Client: How does a binder cover a largely helical patch where aromatic and aliphatic side chains lie among lysines and an arginine? The target is a DUF2384 domain-containing protein from Pseudomonadota, and the binder is a nanobody.

Target: MAGQLQDVSIPHDVQERTALVTFIKIAEAWGLTTDQQIVLLGAPARSTFFKWKKEGGAIPSDTLERISHVFSIYKCLNILFPDPQRADQWIKRENKYWHGRSALDHMMKGRMADLIDVRRYLDAQRGG

Starting nanobody: QVQLVESGGGLVQAGDSLRLSCAASGLTSSIQLLGWFRQAPGREREFVASIDVSGGKTYGTDSVKGRFAISRDNAKNTMYLQMNSLKPEDTAVYYCAAKEISLLILLQIYWGQGTQVTVSS

Structure prediction before any mutation:
């Protein structure tokens, strides 16, 4: 009983569904519009996004990676901010690092690197 | 099931020190933060201090900085709050807390039952 070779044995379709559900919960906590959610997921067609929500389906690996960055951002925020409401509000607050734009504004540029920039910014605040 | 049990509270004089302990059991790998909150009569529960499980970095509210120190003994699954230079304003029920952050749960906070700290002037 190796206590599970963890994540490796999780069926791919369960991983996809879990990731999508998690993303939607985060998007709701952050108060994101549907258009903002679509940008974060790599700009799938709107019909594809709603199909994923309604029926499931294969989610591209690029989209799953984007979701992992979004989750990491959410995690970092909830470590840095004891109050969950303040943690959820941070993504929309103006930030000098992005020249007065919010981290959300930065991520709306739509590239994977833009998500990674926000994650790394927050990781540096945790690290020190 | 996550269980958190505080101990070490009591009645002390202003200027005294006190060390609170939190024995933790049932912690999962998704627990990211351990911390202390306090609640004075008639007030909302407020954050005191926390420790990041993965890196050991600590955080503390301004009113206790320089006076309180949080630490953790990983081998004993025990967290401590060293409280120095206690003031009557520190009188409260102190709660140990654990914050779980995971894909399935997203966010869950677990609380101990609390231990009373009373600082007389």
């Amino acid at each position: 009983m190796a206590g599970q070779l963890q994540d490796v044995s999780i069926p791919h379709d369960v991983q996809e569904r879990t990731a999508l559900v998690t993303f939607i919960k985060i998007a709701e906590a952050w108060g994101l519009t549907t258009d903002q959610q679509i940008v974060l997921l790599g700009a799938p067609a709107r019909s594809t996004f709603f199909k994923w929500k309604k029926e499931g389906g294969a989610i591209p690996s690029d989209t799953l990676e984007r979701i992992s960055h979004v989750f990491s951002i959410y995690k970092c925020l909830n470590i840095l901010f004891p109050d969950p409401q303040r943690a959820d509000q941070w993504i929309k607050r103006e930030n000098k690092y992005w020249h007065g734009r919010s981290a959300l504004d930065h991520m709306m540029k739509g590239r994977m690197a833009d998500l990674i920039d926000v994650r790394r910014y927050l990781d540096a605040q945790r690290g020190g | 099931q996550v269980q958190l049990v505080e101990s070490g509270g009591g009645l002390v004089q202003a200027g005294d020190s006190l060390r609170l302990s939190c024995a933790a059991s049932g912690l999962t790998s998704s627990i990211q933060l351990l911390g202390w909150f306090r609640q004075a009569p008639g007030r909302e529960r407020e954050f005191v201090a926390s420790i990041d499980v993965s890196g050991g970095k600590t955080y503390g509210t301004d009113s206790v900085k320089g006076r309180f120190a949080i630490s953790r003994d990983n081998a004993k699954n025990t967290m401590y709050l060293q409280m120095n230079s206690l003031k009557p304003e520190d009188t409260a029920v102190y709660y140990c807390a654990a914050k779980e952050i995971s894909l399935l749960i997203l966010l869950q906070i677990y609380w101990g039952q609390g231990t009373q700290v009373t600082v007389s002037s």

Consultant: It has to shield greasy surface from water while leaving polar groups with partners. Every structure and binding outcome here is a prediction from modelled complexes, not a measurement. Numbering runs sequentially along each chain, without an antibody scheme. Each variant is compared with its parent, the best design so far, and its mutations carry forward only if it improves on that parent.

Client: True or false: D52L/L106Y/L107P would outperform the starting design.

Consultant: False, it is predicted to fall far short. In the parent, CDR2's Asp52 forms a salt bridge with target Arg126. In CDR3, Leu106 rests against target Lys25, Ile26, Phe71 and Tyr74, and Leu107 against target Asn78 and Pro84. The variant has no reliable pose, so the lost charge, bulkier ring and proline's backbone constraint are all suspects.

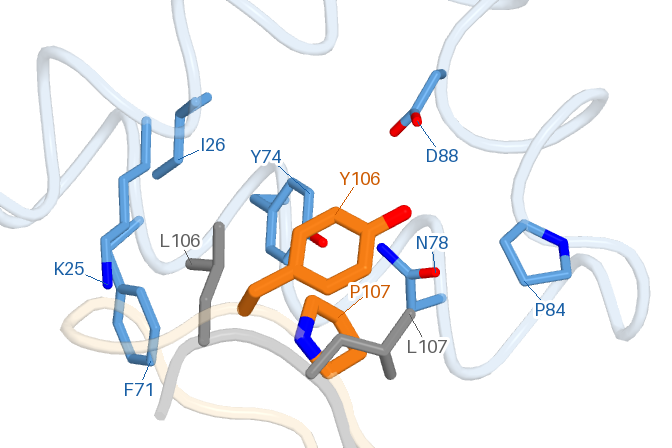
L106Y/L107P laid onto the parent's pose, with old side chains gray, new ones orange and target residues, including Phe71, Tyr74 and Pro84, blue. Throughout, dashed lines are the polar contacts of just the one model drawn; only those that persist from model to model count as bonds in the text.

Client: How does L106I/L107Y bind compared with the parent?

Consultant: Far more weakly, by prediction. Again the complex is too uncertain to assign new contacts. Binder Asp52 is retained this time, so changing these two CDR3 leucines is enough to do harm, perhaps because their shapes suit the target's helices.

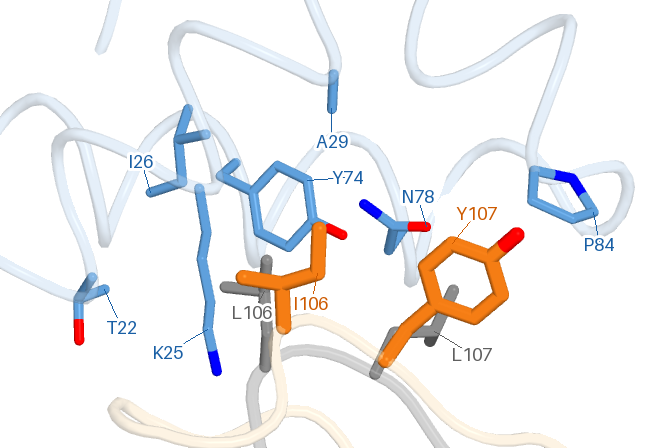
L106I/L107Y with target Ile26, Tyr74, Asn78 and Pro84.

Client: Suppose Y59F/K99F were present. Would this be a poorer binder?

Consultant: Yes, a far poorer one in the model. CDR3's Lys99 originally hydrogen-bonds to the target backbone at Asn78, Phe81 and Pro82, which a phenyl ring cannot do. The nanobody shifts to another pose, with its Phe99 against target Val14 and Thr18. Its position 59, in CDR2, leaves target Ile79 and Leu80 for Arg17, Glu55 and Gly56. Losing the lysine plausibly removes an anchor.

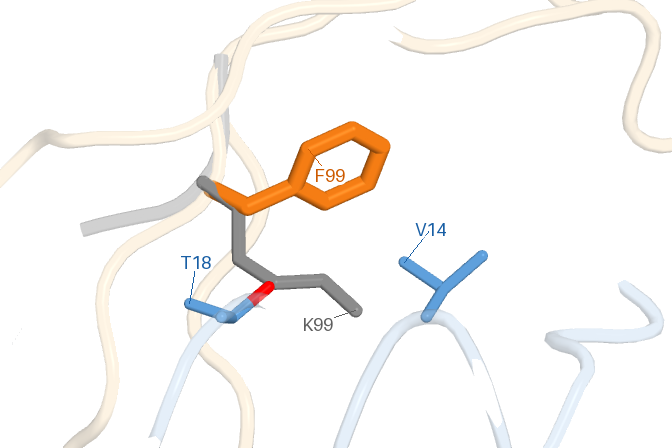
K99F with target Val14 and Thr18, the old binder laid onto the new pose.

Client: Is G55N/Y59T/S102T tolerated without loss of affinity?

Consultant: Yes, predicted affinity even improves, and this becomes the parent. In CDR2, Asn55 now grazes target Arg126, while Thr59 gives up the tyrosine's packing. CDR3's Thr102 only brushes target Phe71, as serine does. Binder Leu103 gains target Thr18, and binder Leu104 gains target Val21 and takes over its neighbour's backbone hydrogen bond to target Thr22. Binder Lys57 stops leaning on target Arg126. A reseated CDR3 may explain the gain, but no single mutation can claim it.

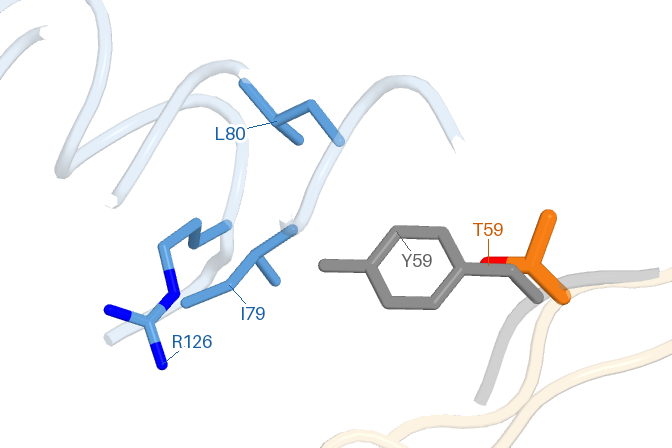
Y59T with target Ile79, Leu80 and Arg126.

Client: True or false: Q32T/L33G/N55D would beat this parent.

Consultant: False, it is expected to do far worse. In CDR1, Gln32 lies against target Lys75 and Ile79, which the shorter threonine scarcely reaches, and Gly33 loses leucine's light touch on target Asn78 and Ile79. Binder Asp55 makes no lasting contact with target Arg126 despite their opposite charges. Thinner cover over target Ile79 is a plausible cause.

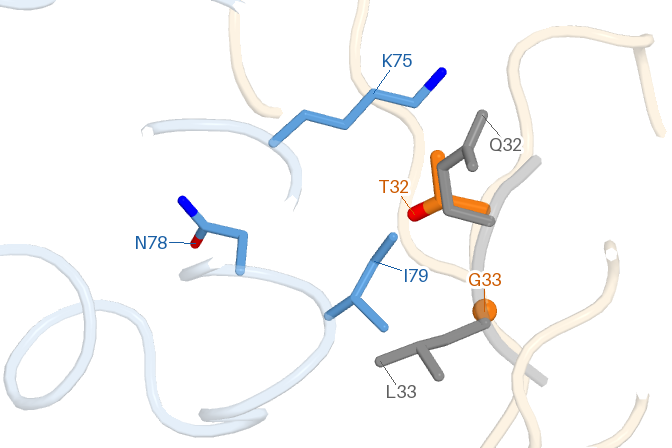
Q32T/L33G with target Lys75, Asn78 and Ile79.

Client: Describe how L33V/L103P binds relative to the parent.

Consultant: It is predicted to bind more tightly, and becomes the new parent. Binder Val33 settles onto target Ile79, which leucine only skims. In CDR3, Pro103 keeps target Phe71 but gives up leucine's contacts with target Gln4, Leu5, Thr18 and Thr22. Valine may fit better, or proline may stiffen the loop in a useful shape; their effects are not separated.

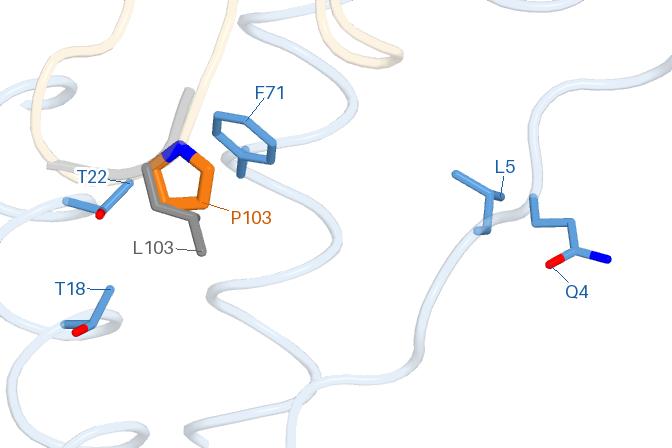
L103P with target Gln4, Leu5, Thr18, Thr22 and Phe71.

Client: With S29R/S54R/L106F, would binding be poorer?

Consultant: Yes, far poorer, as modelled. CDR2's Ser54 hydrogen-bonds to target Arg126, whereas arginine there brings like charges together. Binder Phe106 picks up target Thr22 but loses Phe71, and binder Lys99, Ile101 and Leu104 each lose some contact. CDR1's position 29 has no stable partner either way. Both repulsion and disturbed CDR3 packing could contribute.

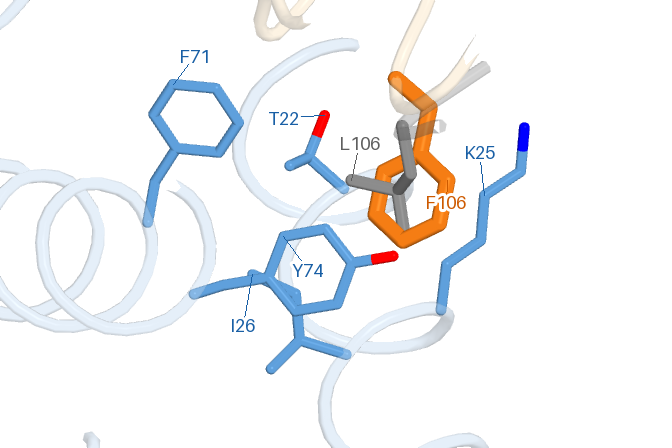
L106F with target Thr22, Lys25, Ile26, Phe71 and Tyr74.

Client: Can the binder take P103F/L106H without losing affinity?

Consultant: No, computed affinity drops steeply. Binder Phe103 reaches beyond target Phe71 to Leu5, Thr18, Ala19, Thr22 and Ile67. But the binder's more polar His106 loses target Ile26 and Phe71, and its Leu104 lets go of target Val21 and Thr22. Broader contact at one position apparently cannot offset a poorer fit nearby.

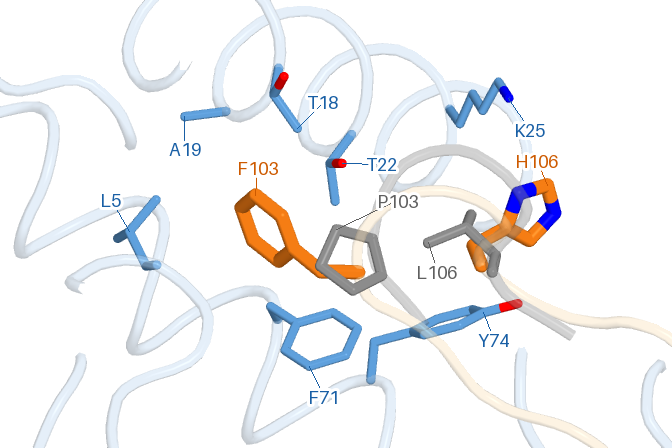
P103F/L106H with target Thr18, Thr22, Lys25, Phe71 and Tyr74.

Client: True or false: S54G/K57R/T102S would outperform the parent.

Consultant: False, the two are predicted to roughly tie, so the parent stays. Binder Gly54 loses serine's hydrogen bond to target Arg126. In the same loop, Arg57 bonds to the target backbone at Arg126, where lysine uses Gln125. Binder position 102 still just grazes target Phe71. The lost bond seems either dispensable or compensated.

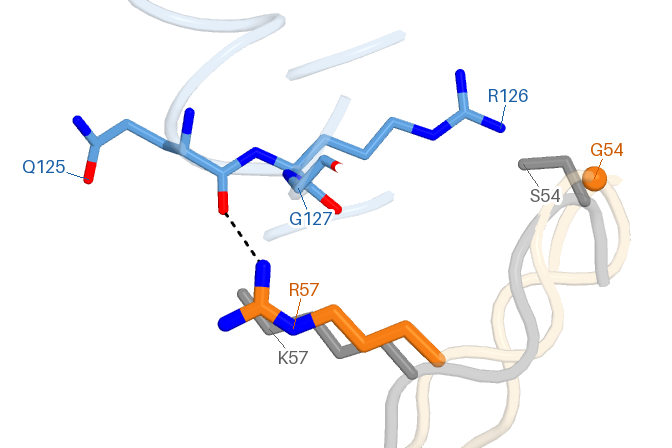
S54G/K57R with target Gln125, Arg126 and Gly127.

Client: How does Q32Y/T102S compare in binding?

Consultant: It is expected to bind about as the parent does, and is not kept. Binder Tyr32 covers target Lys75 and Ile79 just as glutamine does, Ser102 remains at the fringe of target Phe71, and binder Leu107 adds target Asn78. There seems to be room for a ring in CDR1, with no evident reward.

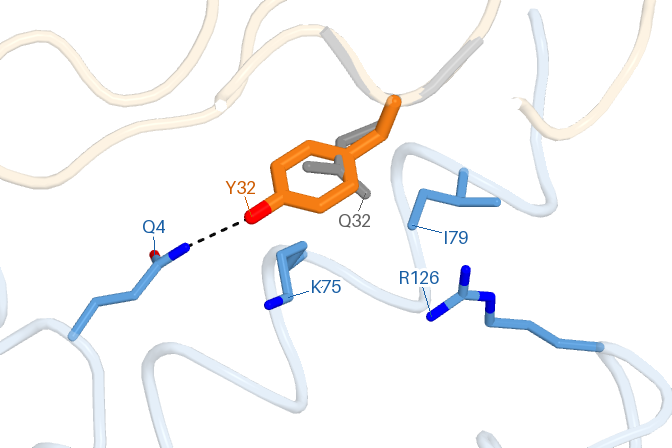
Q32Y with target Gln4, Lys75, Ile79 and Arg126.

Client: Suppose the binder carried Q32E/K99Y/I101E. Would it be worse off?

Consultant: Yes, its predicted binding is far worse. In the parent, CDR3's Ile101 nestles among target Phe71, Tyr74, Lys75 and Asn78, where a carboxylate would probably be costly to bury. Binder Lys99 also loses the amine that bonds to the target backbone, and binder Gln32 turns acidic beside target Ile79. With no trustworthy pose, these explanations remain inferences.

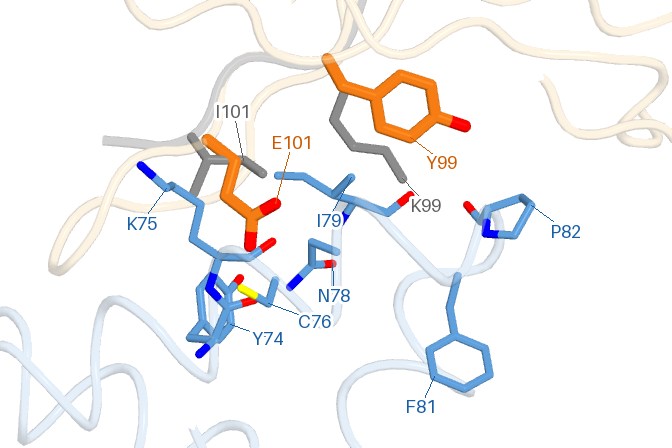
K99Y/I101E laid onto the parent's pose, with target Tyr74, Lys75, Asn78, Phe81 and Pro82.

Client: Is affinity preserved with S54I/L106I?

Consultant: No, the model predicts a large loss. Binder Ile54 cannot keep serine's hydrogen bond to target Arg126. Binder Ile106 trades target Phe71 for Thr22, although its neighbour Leu107 gains target Tyr74 and Asn78. Since the Gly54 variant loses the same bond and still ties, suspicion falls on isoleucine's branching at 106, though a greasy residue at 54 may also hurt.

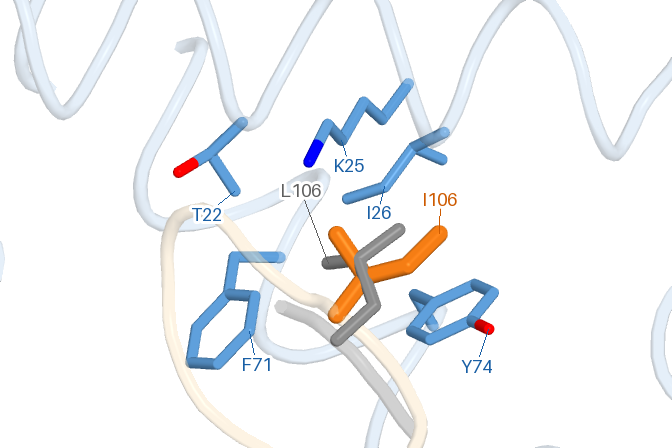
L106I with target Thr22, Lys25, Ile26, Phe71 and Tyr74.

Client: True or false: V33A/D52N/I109V would bind better than the parent.

Consultant: False, it is predicted to bind much worse. Neutral Asn52 in the binder forfeits the salt bridge to target Arg126, and binder Ser54 loses its bond there too. Binder Ala33 no longer reaches target Ile79, CDR3's Val109 loses a faint touch on target Pro84, and binder Ile101 slips off target Asn78. The missing charge is a likely contributor, though it is not isolated.

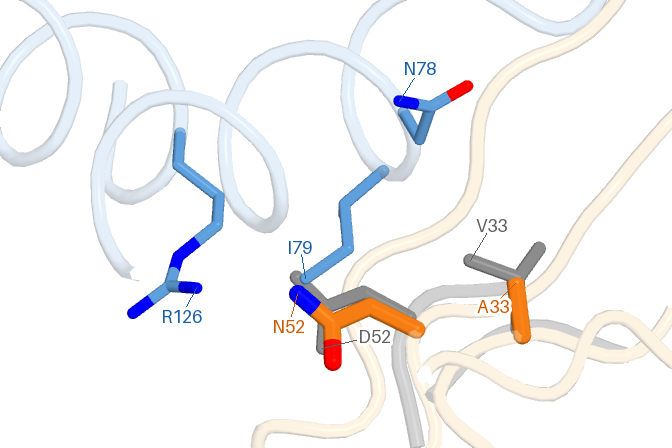
V33A/D52N with target Asn78, Ile79 and Arg126.

Client: Describe the binding of I101A/L104E against the parent's.

Consultant: It is far weaker in the prediction. Binder Ala101 keeps target Lys75 but loses Phe71, Tyr74 and Asn78. In the same loop, Glu104 retains a backbone hydrogen bond to target Lys25, but not leucine's hold on target Thr18, Val21 and Thr22. Binder Pro103 and Leu107 gain contacts, apparently too little to replace the lost nonpolar packing.

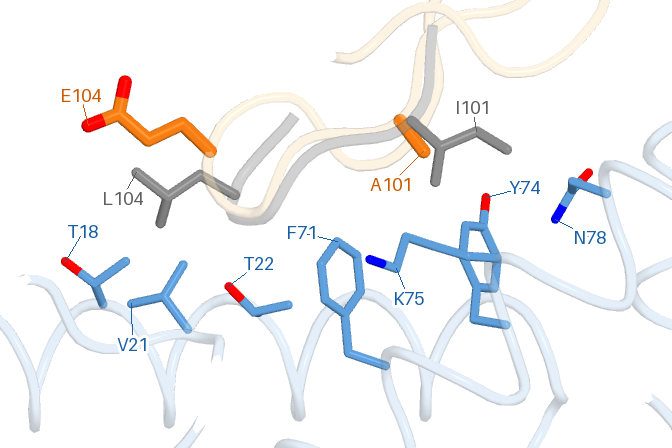
I101A/L104E with target Thr18, Val21, Phe71, Tyr74 and Lys75.

Client: Would N55E/L106F make a poorer binder?

Consultant: Yes, a much poorer one is expected. In this parent, binder Asn55 hydrogen-bonds to the backbone of target Arg126; glutamate merely rests against that residue, and binder Ser54 loses its bond as well. Binder Phe106 again misses target Phe71, while binder Ile101 and Leu104 again lose target Tyr74 and Val21 respectively. That recurrence suggests the ring unsettles the loop.

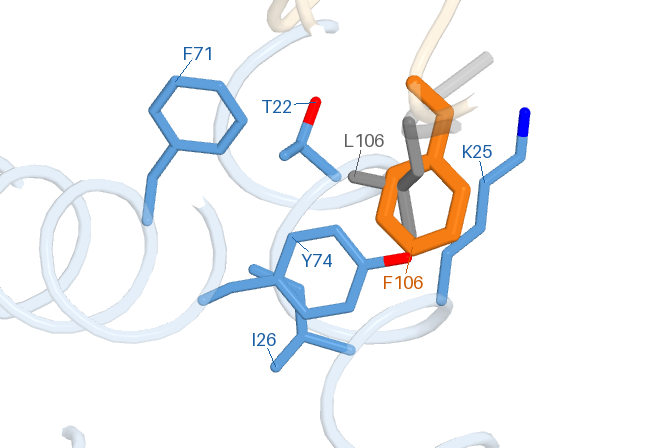
L106F with target Thr22, Lys25, Ile26, Phe71 and Tyr74.

Client: Is S54Q/L104M tolerated without loss of affinity?

Consultant: Yes, with predicted affinity about unchanged, so the parent remains. Binder Gln54 hydrogen-bonds to target Arg126 as serine does. Binder Met104 reproduces leucine's packing against target Thr18 and Val21 and its backbone bonds to target Thr22 and Lys25. Each replacement keeps the old chemistry, polar or greasy, which probably explains the tie.

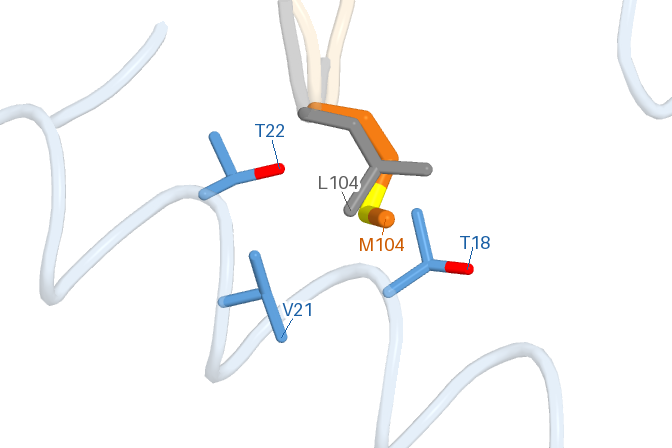
L104M with target Thr18, Val21 and Thr22.

Client: True or false: I101D/L107Y/I109P would outperform the parent.

Consultant: False, it is predicted to underperform badly. No dependable pose emerges, so contacts cannot settle why. Binder Asp101 would put charge where isoleucine meets target Phe71 and Tyr74, while the binder's Tyr107 and Pro109 could distort the stretch of CDR3 that lies by target Pro84.

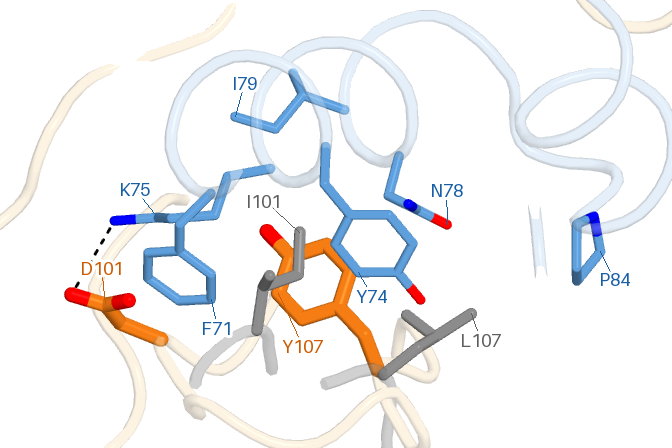
I101D/L107Y with target Phe71, Tyr74, Asn78 and Pro84.

Client: Which design is best overall?

Consultant: The one carrying L33V/G55N/Y59T/S102T/L103P. It is predicted to bind far better than the start, and its interface is modelled with confidence.

Final nanobody: QVQLVESGGGLVQAGDSLRLSCAASGLTSSIQVLGWFRQAPGREREFVASIDVSNGKTTGTDSVKGRFAISRDNAKNTMYLQMNSLKPEDTAVYYCAAKEITPLILLQIYWGQGTQVTVSS

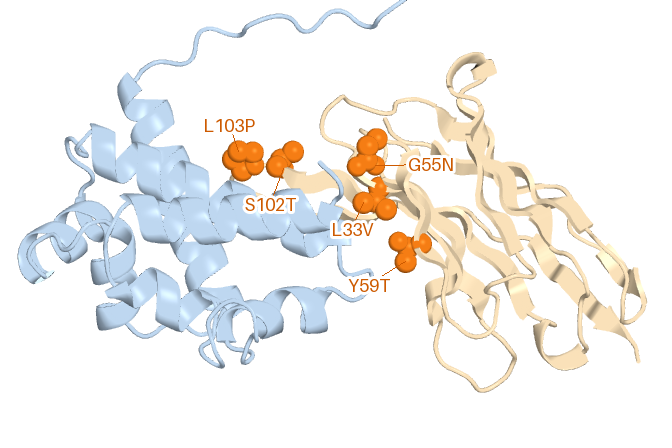
The whole final complex, with the target pale blue, the binder pale orange and side chains that differ from the start as orange spheres.

Client: What does this target want from a binder?

Consultant: The predictions favor a largely aliphatic CDR3 against its helices: Ile101 by target Phe71 and Tyr74, Pro103 on target Phe71, leucine or methionine at 104 over target Thr18 and Val21, Leu106 reaching target Ile26 and Phe71, and Leu107 on target Pro84. In CDR1, they favor Val33 with glutamine or tyrosine at 32 to cover target Ile79, while framework Phe47 meets target Pro82. The favored polar anchors are binder Lys99, donating hydrogen bonds to the target backbone, and binder Asp52, pairing with target Arg126, supported by polar residues at 54, 55 and 57.

They disfavor shrinking binder position 33 below valine, putting alanine or an acid at 101, replacing Lys99 with a ring, removing the charge at 52, or setting a positive charge at 54 against target Arg126. Every variant that replaces binder Leu106 fares far worse, even with its isomer isoleucine. Because the mutations come in groups, each of these preferences is an inference.